# Side-chain substitutions in a minibinder against a bacterial acyltransferase

A phenylalanine on an accessible β-strand marks the centre of this site on a bacterial acyltransferase. The starting design, a 67-residue minibinder, pairs its first strand with that strand and lays its first helix alongside. All structures and changes in binding described here are computational predictions, and none has been checked by experiment.

Target sequence: MAFDEVAQRFPPESHAMFVALAYAKLNGVRKEKYLAAKALGYELASYVSSHATVLNDGRIGENVFLLEDNTIQPFVSIGNNVTLWSGNHIGHHSTIHDHCFLASHIVVSGGVVIEEQSFIGVNATLRDHITIGSRCVVGAGALLLGDADADGVYIGTKTERRPVPSTELRKI

Starting binder: MESFSEIFNKIMFEILKKAGAELEKLAKSGKLKEDSLIIFLYHKKKDKIVILVEIDGELIPLEIKLR

In silico complex, binder last:
């Protein structure tokens, strides 16, 4: 069925909704469907794993997908329609705005602002007090030491094979 | 009445267990992408969950009964 048929088949009067897992078009598809579901009158849930450490007094919006082994430090604010995969560290006083997707094992230092609809790849590291502008793509393993302008793309440095065989290393 | 978030937090693991084989079958066939849209719908009175999965631009229902 098309999405605009969902409310006829599953009326908001009797159903609650959770919209997940679409980062297509830089989170644009999930954003569009989340906003459409709100406009149709659905109650939107959040999932916060019981295996996450949540220390921000529950300042977490609706339609959030927050998986296990996340650490959410004091004074963090998480907006609506945010996805955090497993194992992230979200440092104190940081803000994650609406429609962001954070993959796994990301370090968000203290006082970081991530503006709307950004995608942060696996194992990226964000230095304290930087701002990541809206609709940024931060690639796997990227190290950001300064602000990122909106619509920016940041790719981590890939590791090259060394010419020496591992069996010839004298020490690890 | 519990909020849907409270209900959803309690049952997510059971949802994944009951739906997992079908979702895995769709993933192995290449029909379910990692960035596919997935929608969960909870019927409060029937205590029933439907999962809508995006396949080729269409939402396909997978129905989950909690009891």
């Amino acid at each position: 069925m098309a999405f605009d048929e969902v409310a006829q088949r599953f009326p908001p009067e009797s159903h609650a909704m959770f919209v997940a897992l679409a980062y297509a078009k830089l989170n644009g598809v999930r954003k569009e469907k989340y906003l459409a579901a709100k406009a149709l009158g659905y109650e939107l849930a959040s999932y916060v794993s019981s295996h996450a450490t949540v220390l921000n007094d529950g300042r977490i919006g609706e339609n959030v997908f927050l998986l296990e082994d996340n650490t959410i430090q004091p004074f963090v604010s998480i907006g609506n329609n945010v996805t955090l995969w497993s194992g992230n560290h979200i440092g104190h006083h940081s803000t994650i705005h609406d429609h962001c997707f954070l993959a796994s094992h990301i370090v968000v230092s203290g006082g970081v602002v991530i503006e709307e609809q950004s995608f942060i790849g696996v194992n990226a590291t964000l230095r304290d007090h930087i701002t990541i502008g809206s609709r940024c793509v931060v690639g796997a393993g990227a190290l950001l030491l300064g602000d990122a302008d909106a619509d920016g793309v940041y790719i981590g440095t890939k590791t090259e094979r060394r010419p020496v065989p591992s069996t010839e290393l004298r020490k690890i | 009445m519990e909020s849907f978030s409270e209900i959803f937090n309690k049952i997510m693991f059971e949802i994944l267990k009951k739906a997992g084989a079908e979702l895995e079958k769709l993933a192995k066939s290449g029909k379910l992408k990692e960035d596919s849209l997935i929608i969960f719908l909870y019927h409060k009175k029937k205590d029933k969950i439907v999962i809508l999965v995006e396949i080729d631009g269409e939402l396909i229902p997978l129905e989950i009964k909690l009891r």

Each trial makes substitutions in the template, the best design so far, and is compared with it. Substitutions always refer to the binder.

## Trial 1: F8L, F13E

With F8L and F13E in the first helix, computed binding goes up, and this design becomes the template. Leu8 keeps target Phe18 but gives up Ala45 and Tyr47. Glu13 only grazes target His51, where Phe13 had no stable partner. These contacts do not explain the gain.

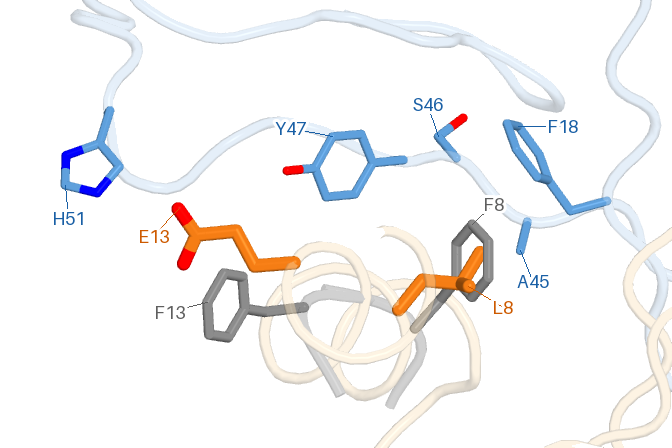
F8L and F13E near target Phe18, Ala45, Tyr47 and His51, with old side chains gray, new ones orange and target residues blue. The close-ups each come from a single predicted structure, whose polar contacts are dashed; the discussion ignores those that don't recur across predictions.

## Trial 2: L8F, I38T, F40Y

Combining L8F, I38T and F40Y leaves the ranking about level, so the template stays. Helical Phe8 regains target Ala45. On the first strand, Thr38 and Tyr40 preserve the backbone hydrogen bonds to target Ala20 and Phe18, which need no particular side chain.

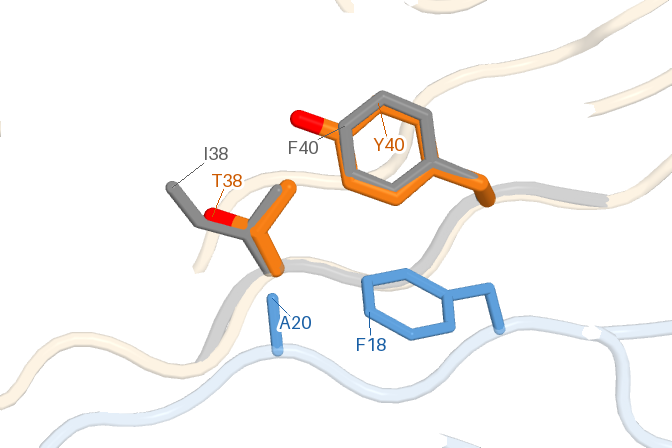
F40Y and I38T beside target Phe18 and Ala20.

## Trial 3: N9I, H43L, E58M

N9I, H43L and E58M are expected to reduce affinity and are dropped. Helical Ile9 touches target Tyr47 and Val48 but loses the hydrogen bond from Asn9 to the Val48 backbone. Met58, on the third strand, likewise loses a bond to the backbone of target Met1. Leu43 adds target Ser14 to its His15 contact. Greasy contact may be poor compensation for the polar bonds.

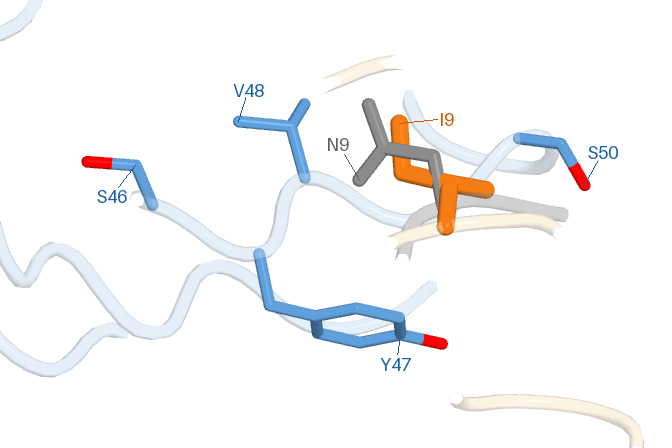
N9I near target Ser46, Tyr47, Val48 and Ser50.

## Trial 4: I39L, F40Y, Y42F

The first-strand substitutions I39L, F40Y and Y42F rank better and are carried forward. Leu39 retains target Phe3 and Met17 and now also reaches Val6 and Val19. Phe42 adds side-chain contact with target Ala16, while Tyr40 behaves as Phe40 did. Fuller hydrophobic packing is a plausible cause, although no substitution is tested alone.

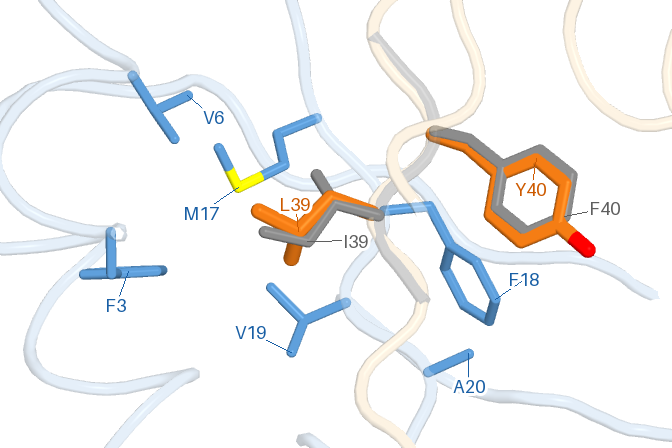
I39L and F40Y among target Phe3, Val6, Met17, Phe18 and Val19.

## Trial 5: N9A, L37Y, H43Q

By the model, N9A, L37Y and H43Q make the design less likely to bind, and they are discarded. Ala9 cannot donate the side-chain hydrogen bond to target Val48, a loss shared with Trial 3. In the loop, Tyr37 keeps target Phe3 and Lys33 but loses Leu21. Gln43 still meets target His15. Both trials also replace binder His43, so the cause remains uncertain.

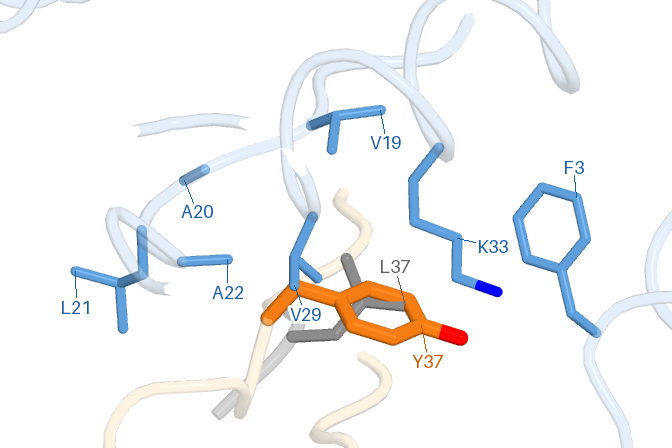
L37Y near target Phe3, Leu21 and Lys33.

## Trial 6: F4W, L16P, I38V

Computed binding goes down with F4W, L16P and I38V, and the template is retained. Helical Trp4 adds target Ala45 and hydrogen-bonds to Glu43, and Val38 keeps its strand pairing. Pro16, however, loses the contact Leu16 made with target Tyr47. Proline lacks a backbone NH and may also distort the helix.

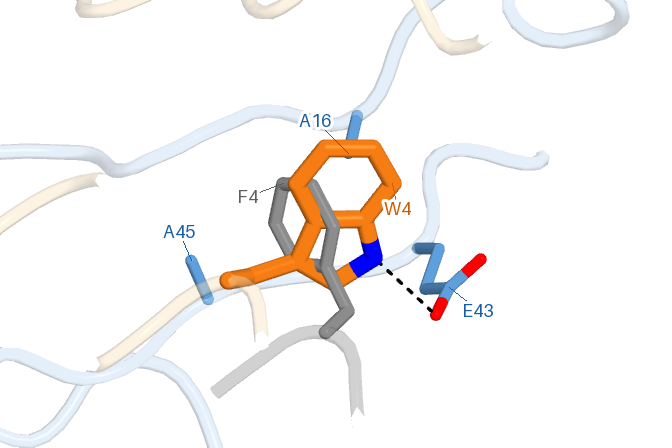
F4W beside target Ala16, Glu43 and Ala45.

## Trial 7: F4L, L39M, L41V

F4L, L39M and L41V together rank far worse and are rejected. Leu4 keeps the partners of Phe4, but Met39 loses target Val6 and Val19, and the shorter Val41 loses Val6, Met17 and Tyr42. The strand probably no longer fills this hydrophobic patch.

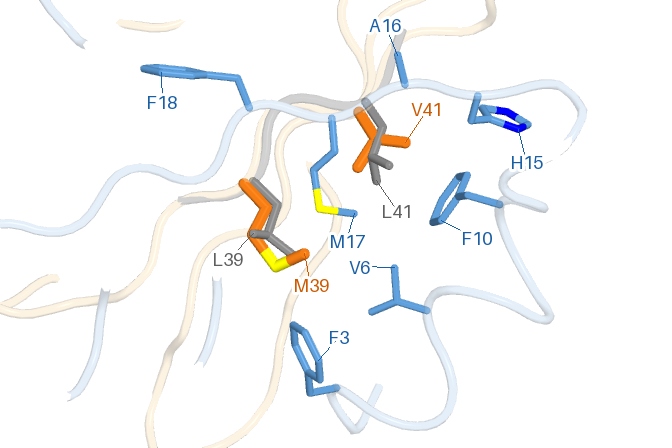
L41V and L39M against target Phe3, Val6, Phe10, His15 and Met17.

## Trial 8: F4W, L8F, L23F

F4W, L8F and L23F are expected to enhance affinity greatly, and this design becomes the template. Trp4 extends from target Ala16 and Glu43 to Ala45. Phe8 covers target Phe18, Ala45 and Ser46, where Leu8 reached only Ala45. Binder Glu13 gains a hydrogen bond to target Tyr47, and position 23 stays off the interface.

The two larger rings, one helical turn apart, may jointly cover a shallow surface. Each appeared without the other in an unimproved design, and an indirect effect of Phe23 cannot be excluded.

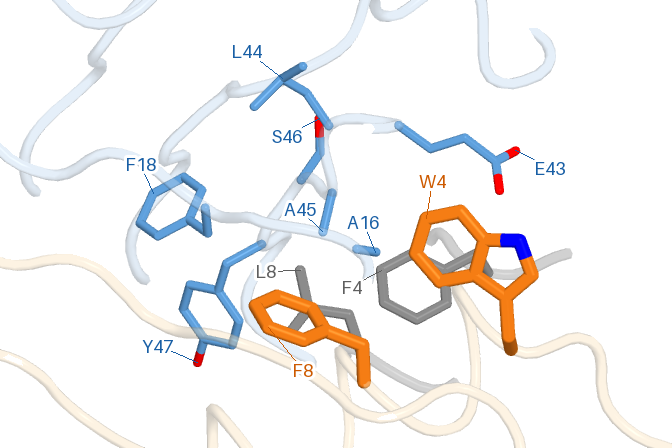
F4W and L8F over target Ala16, Phe18, Glu43, Ala45 and Ser46.

## Trial 9: I11V, I38T

With I11V and I38T, computed binding goes down sharply, and neither is kept. Helical position 11 has no stable target contact before or after, and Thr38 still pairs with target Ala20, so direct contacts offer no explanation. Since I38T was tolerated in Trial 2, altered packing within this template is one possibility. Elsewhere, binder Glu13 loses its bond to target Tyr47.

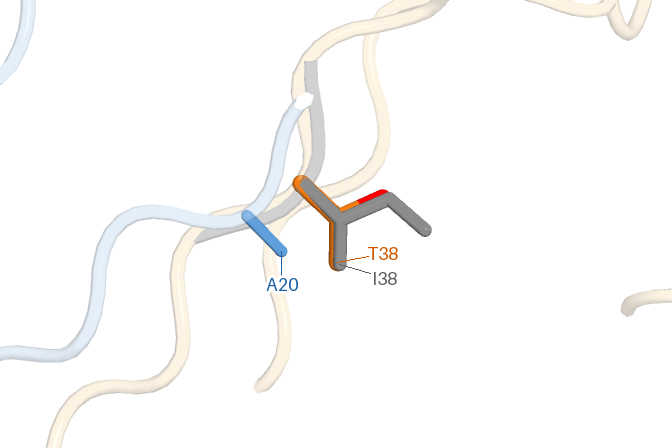
I38T opposite target Ala20.

## Trial 10: E13A, S36D, L37Q

The design carrying E13A, S36D and L37Q is much less likely to bind, by the model, and is set aside. Ala13 forfeits the hydrogen bonds from Glu13 to target Tyr47 and Ser50. In the loop, Asp36 remains peripheral and Gln37 still meets target Leu21 and Lys33. The missing carboxylate is the clearest change, though the more polar loop may contribute.

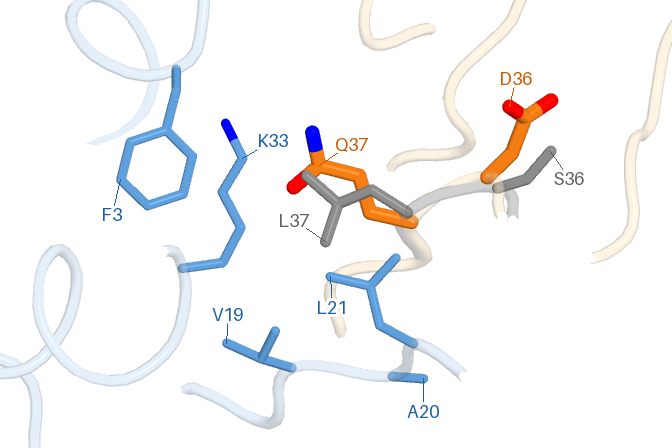
L37Q and S36D near target Ala20, Leu21 and Lys33.

## Trial 11: E13K, D35E, L37I

E13K, D35E and L37I rank much worse, leaving the template in place. Glu35 keeps target Ala24, and Ile37 adds target Phe3 to the existing loop contacts. Lys13 finds no lasting partner. Its ammonium group cannot accept hydrogen bonds, which supports a role for glutamate here.

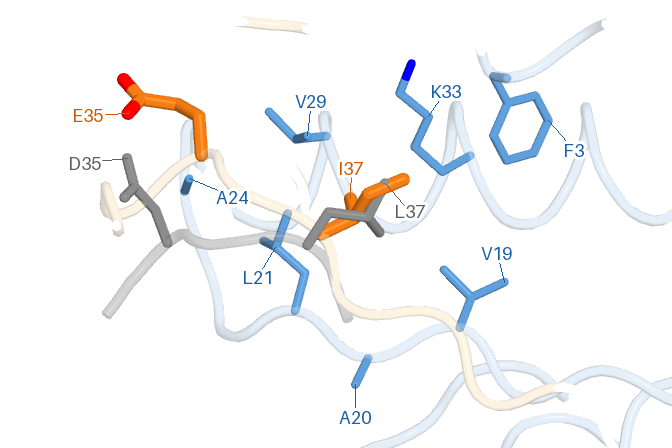
L37I and D35E near target Phe3, Leu21, Ala24 and Lys33.

## Trial 12: L16M, L39A, H43F

L16M, L39A and H43F are expected to reduce affinity substantially and are not adopted. Met16 loses target Tyr47 and Phe65. Ala39 keeps target Met17 but loses Phe3 and Val19, while Phe43 retains His15. Hydrophobic contact thus thins on both helix and strand, and either loss could matter.

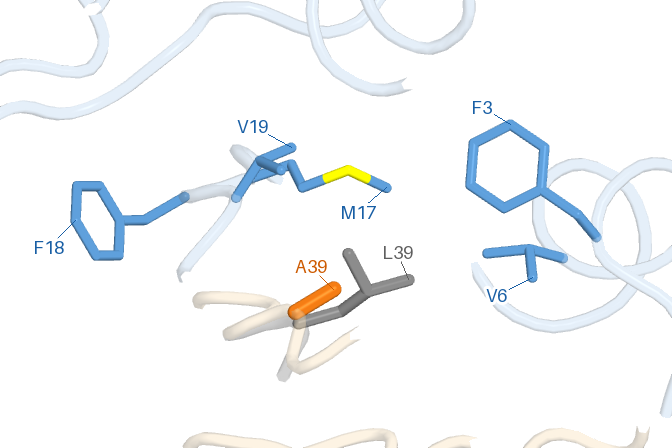
L39A facing target Phe3, Val6, Met17 and Val19.

## Trial 13: Y40D, L41Y, K44F

Computed binding goes down steeply with Y40D, L41Y and K44F, which are discarded. The binder adopts a different pose. Asp40 no longer pairs with target Phe18, Tyr41 lies by target Tyr47, Val48 and Ser50, and Phe44 lacks the salt bridge that Lys44 formed with target Glu43. Aspartate is a poor strand former, and tyrosine may be too bulky for the original site of Leu41.

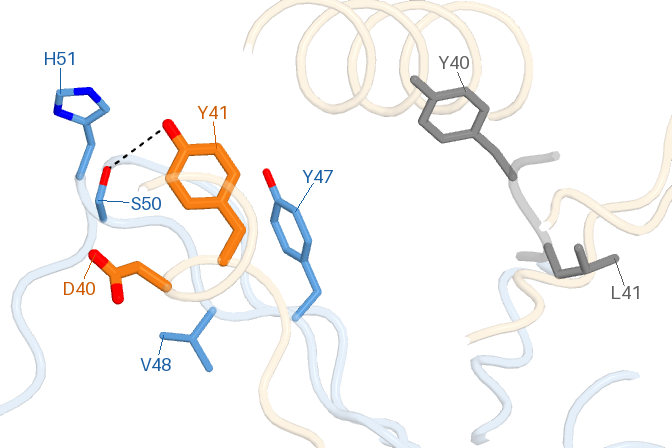
L41Y and Y40D near target Tyr47, Val48, Ser50 and His51, with the old binder laid onto the new pose.

## Trial 14: S5R, E34P

S5R and E34P leave predicted affinity essentially unchanged, so the template stays. Where Ser5 had no stable partner, helical Arg5 forms a salt bridge with target Glu43 and a hydrogen bond to the backbone of target Leu44. Loop residue Pro34 gives up the bond from Glu34 to target Tyr23. These changes may cancel, or both may be minor.

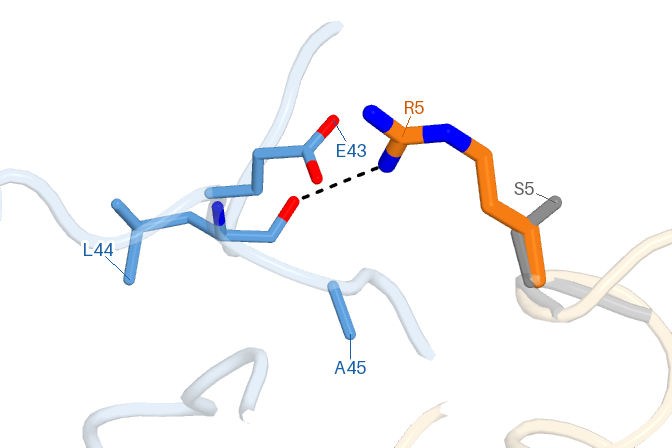
S5R beside target Glu43, Leu44 and Ala45.

## Trial 15: E13W, Y40R, L41V

E13W, Y40R and L41V make binding far less likely in the model and are dropped. Arg40 maintains the pairing and contact with target Phe18. Trp13 loses target Tyr47 and Ser50, and Val41 again loses target Val6, Met17 and Tyr42. Both losses echo earlier declines.

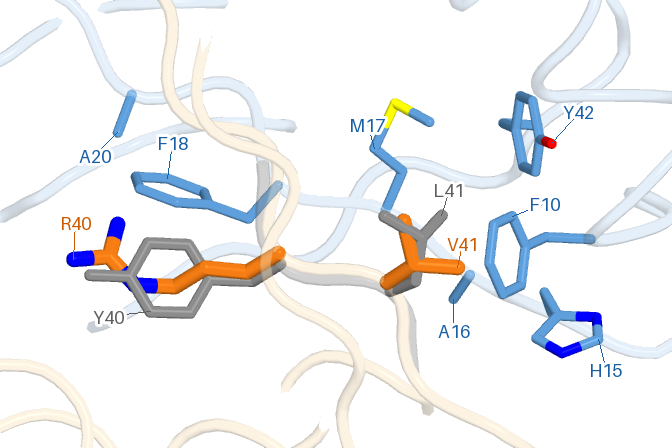
L41V and Y40R near target Phe10, His15, Met17, Phe18 and Tyr42.

## Trial 16: E34P, L66P

The loop substitutions E34P and L66P rank about the same as the template, which is retained. Pro34 again loses the bond to target Tyr23 and only brushes Ala22, while position 66 stays off the interface. With no Arg5 to compensate, this result suggests that the Tyr23 bond contributes little.

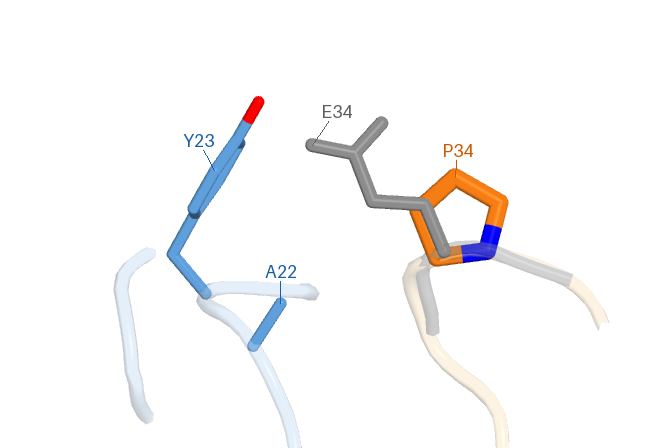
E34P near target Ala22 and Tyr23.

## The resulting design

The best design is that of Trial 8, which ranks far better than the start and has a confidently predicted interface. It carries F4W, F13E, L23F, I39L, F40Y and Y42F, with position 8 back at phenylalanine.

Final binder: MESWSEIFNKIMEEILKKAGAEFEKLAKSGKLKEDSLILYLFHKKKDKIVILVEIDGELIPLEIKLR

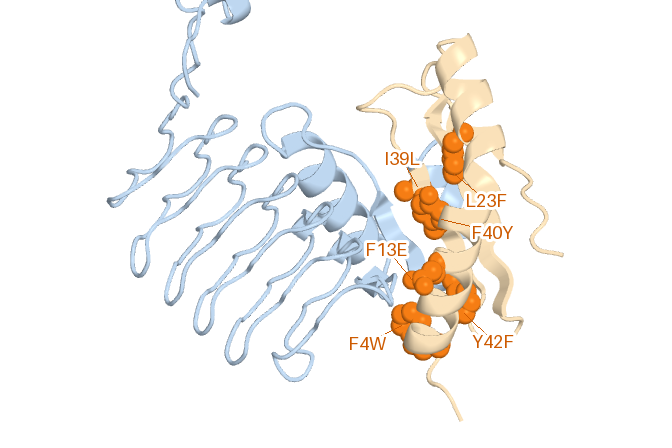
The final complex, with the target pale blue, the binder pale orange and side chains that differ from the start as orange spheres.

## What the target wants from a binder

The predictions favor a binder strand, residues 38 to 44, paired with target Ser14 to Ala20. Leucines at 39 and 41 suit the hydrophobic patch of target Phe3, Val6, Phe10, Met17 and Val19. Aromatics at 40 and 42 lie against target Phe18 and Ala16, and Lys44 complements target Glu43.

On the binder helix, they favor Trp4 with Phe8 around target Ala45, and Leu16 against target Tyr47 and Phe65. Polar side chains belong at positions 9 and 13, with asparagine bonding to the target Val48 backbone and glutamate to target Tyr47 and Ser50.

Designs rank worse when they replace Leu39, Leu41, Asn9, Glu13, Leu16 or His43, or shrink Ile11 and Ile38 together, whereas positions 5, 34 and 66 appear tolerant. Because the substitutions come in groups, these preferences are inferences.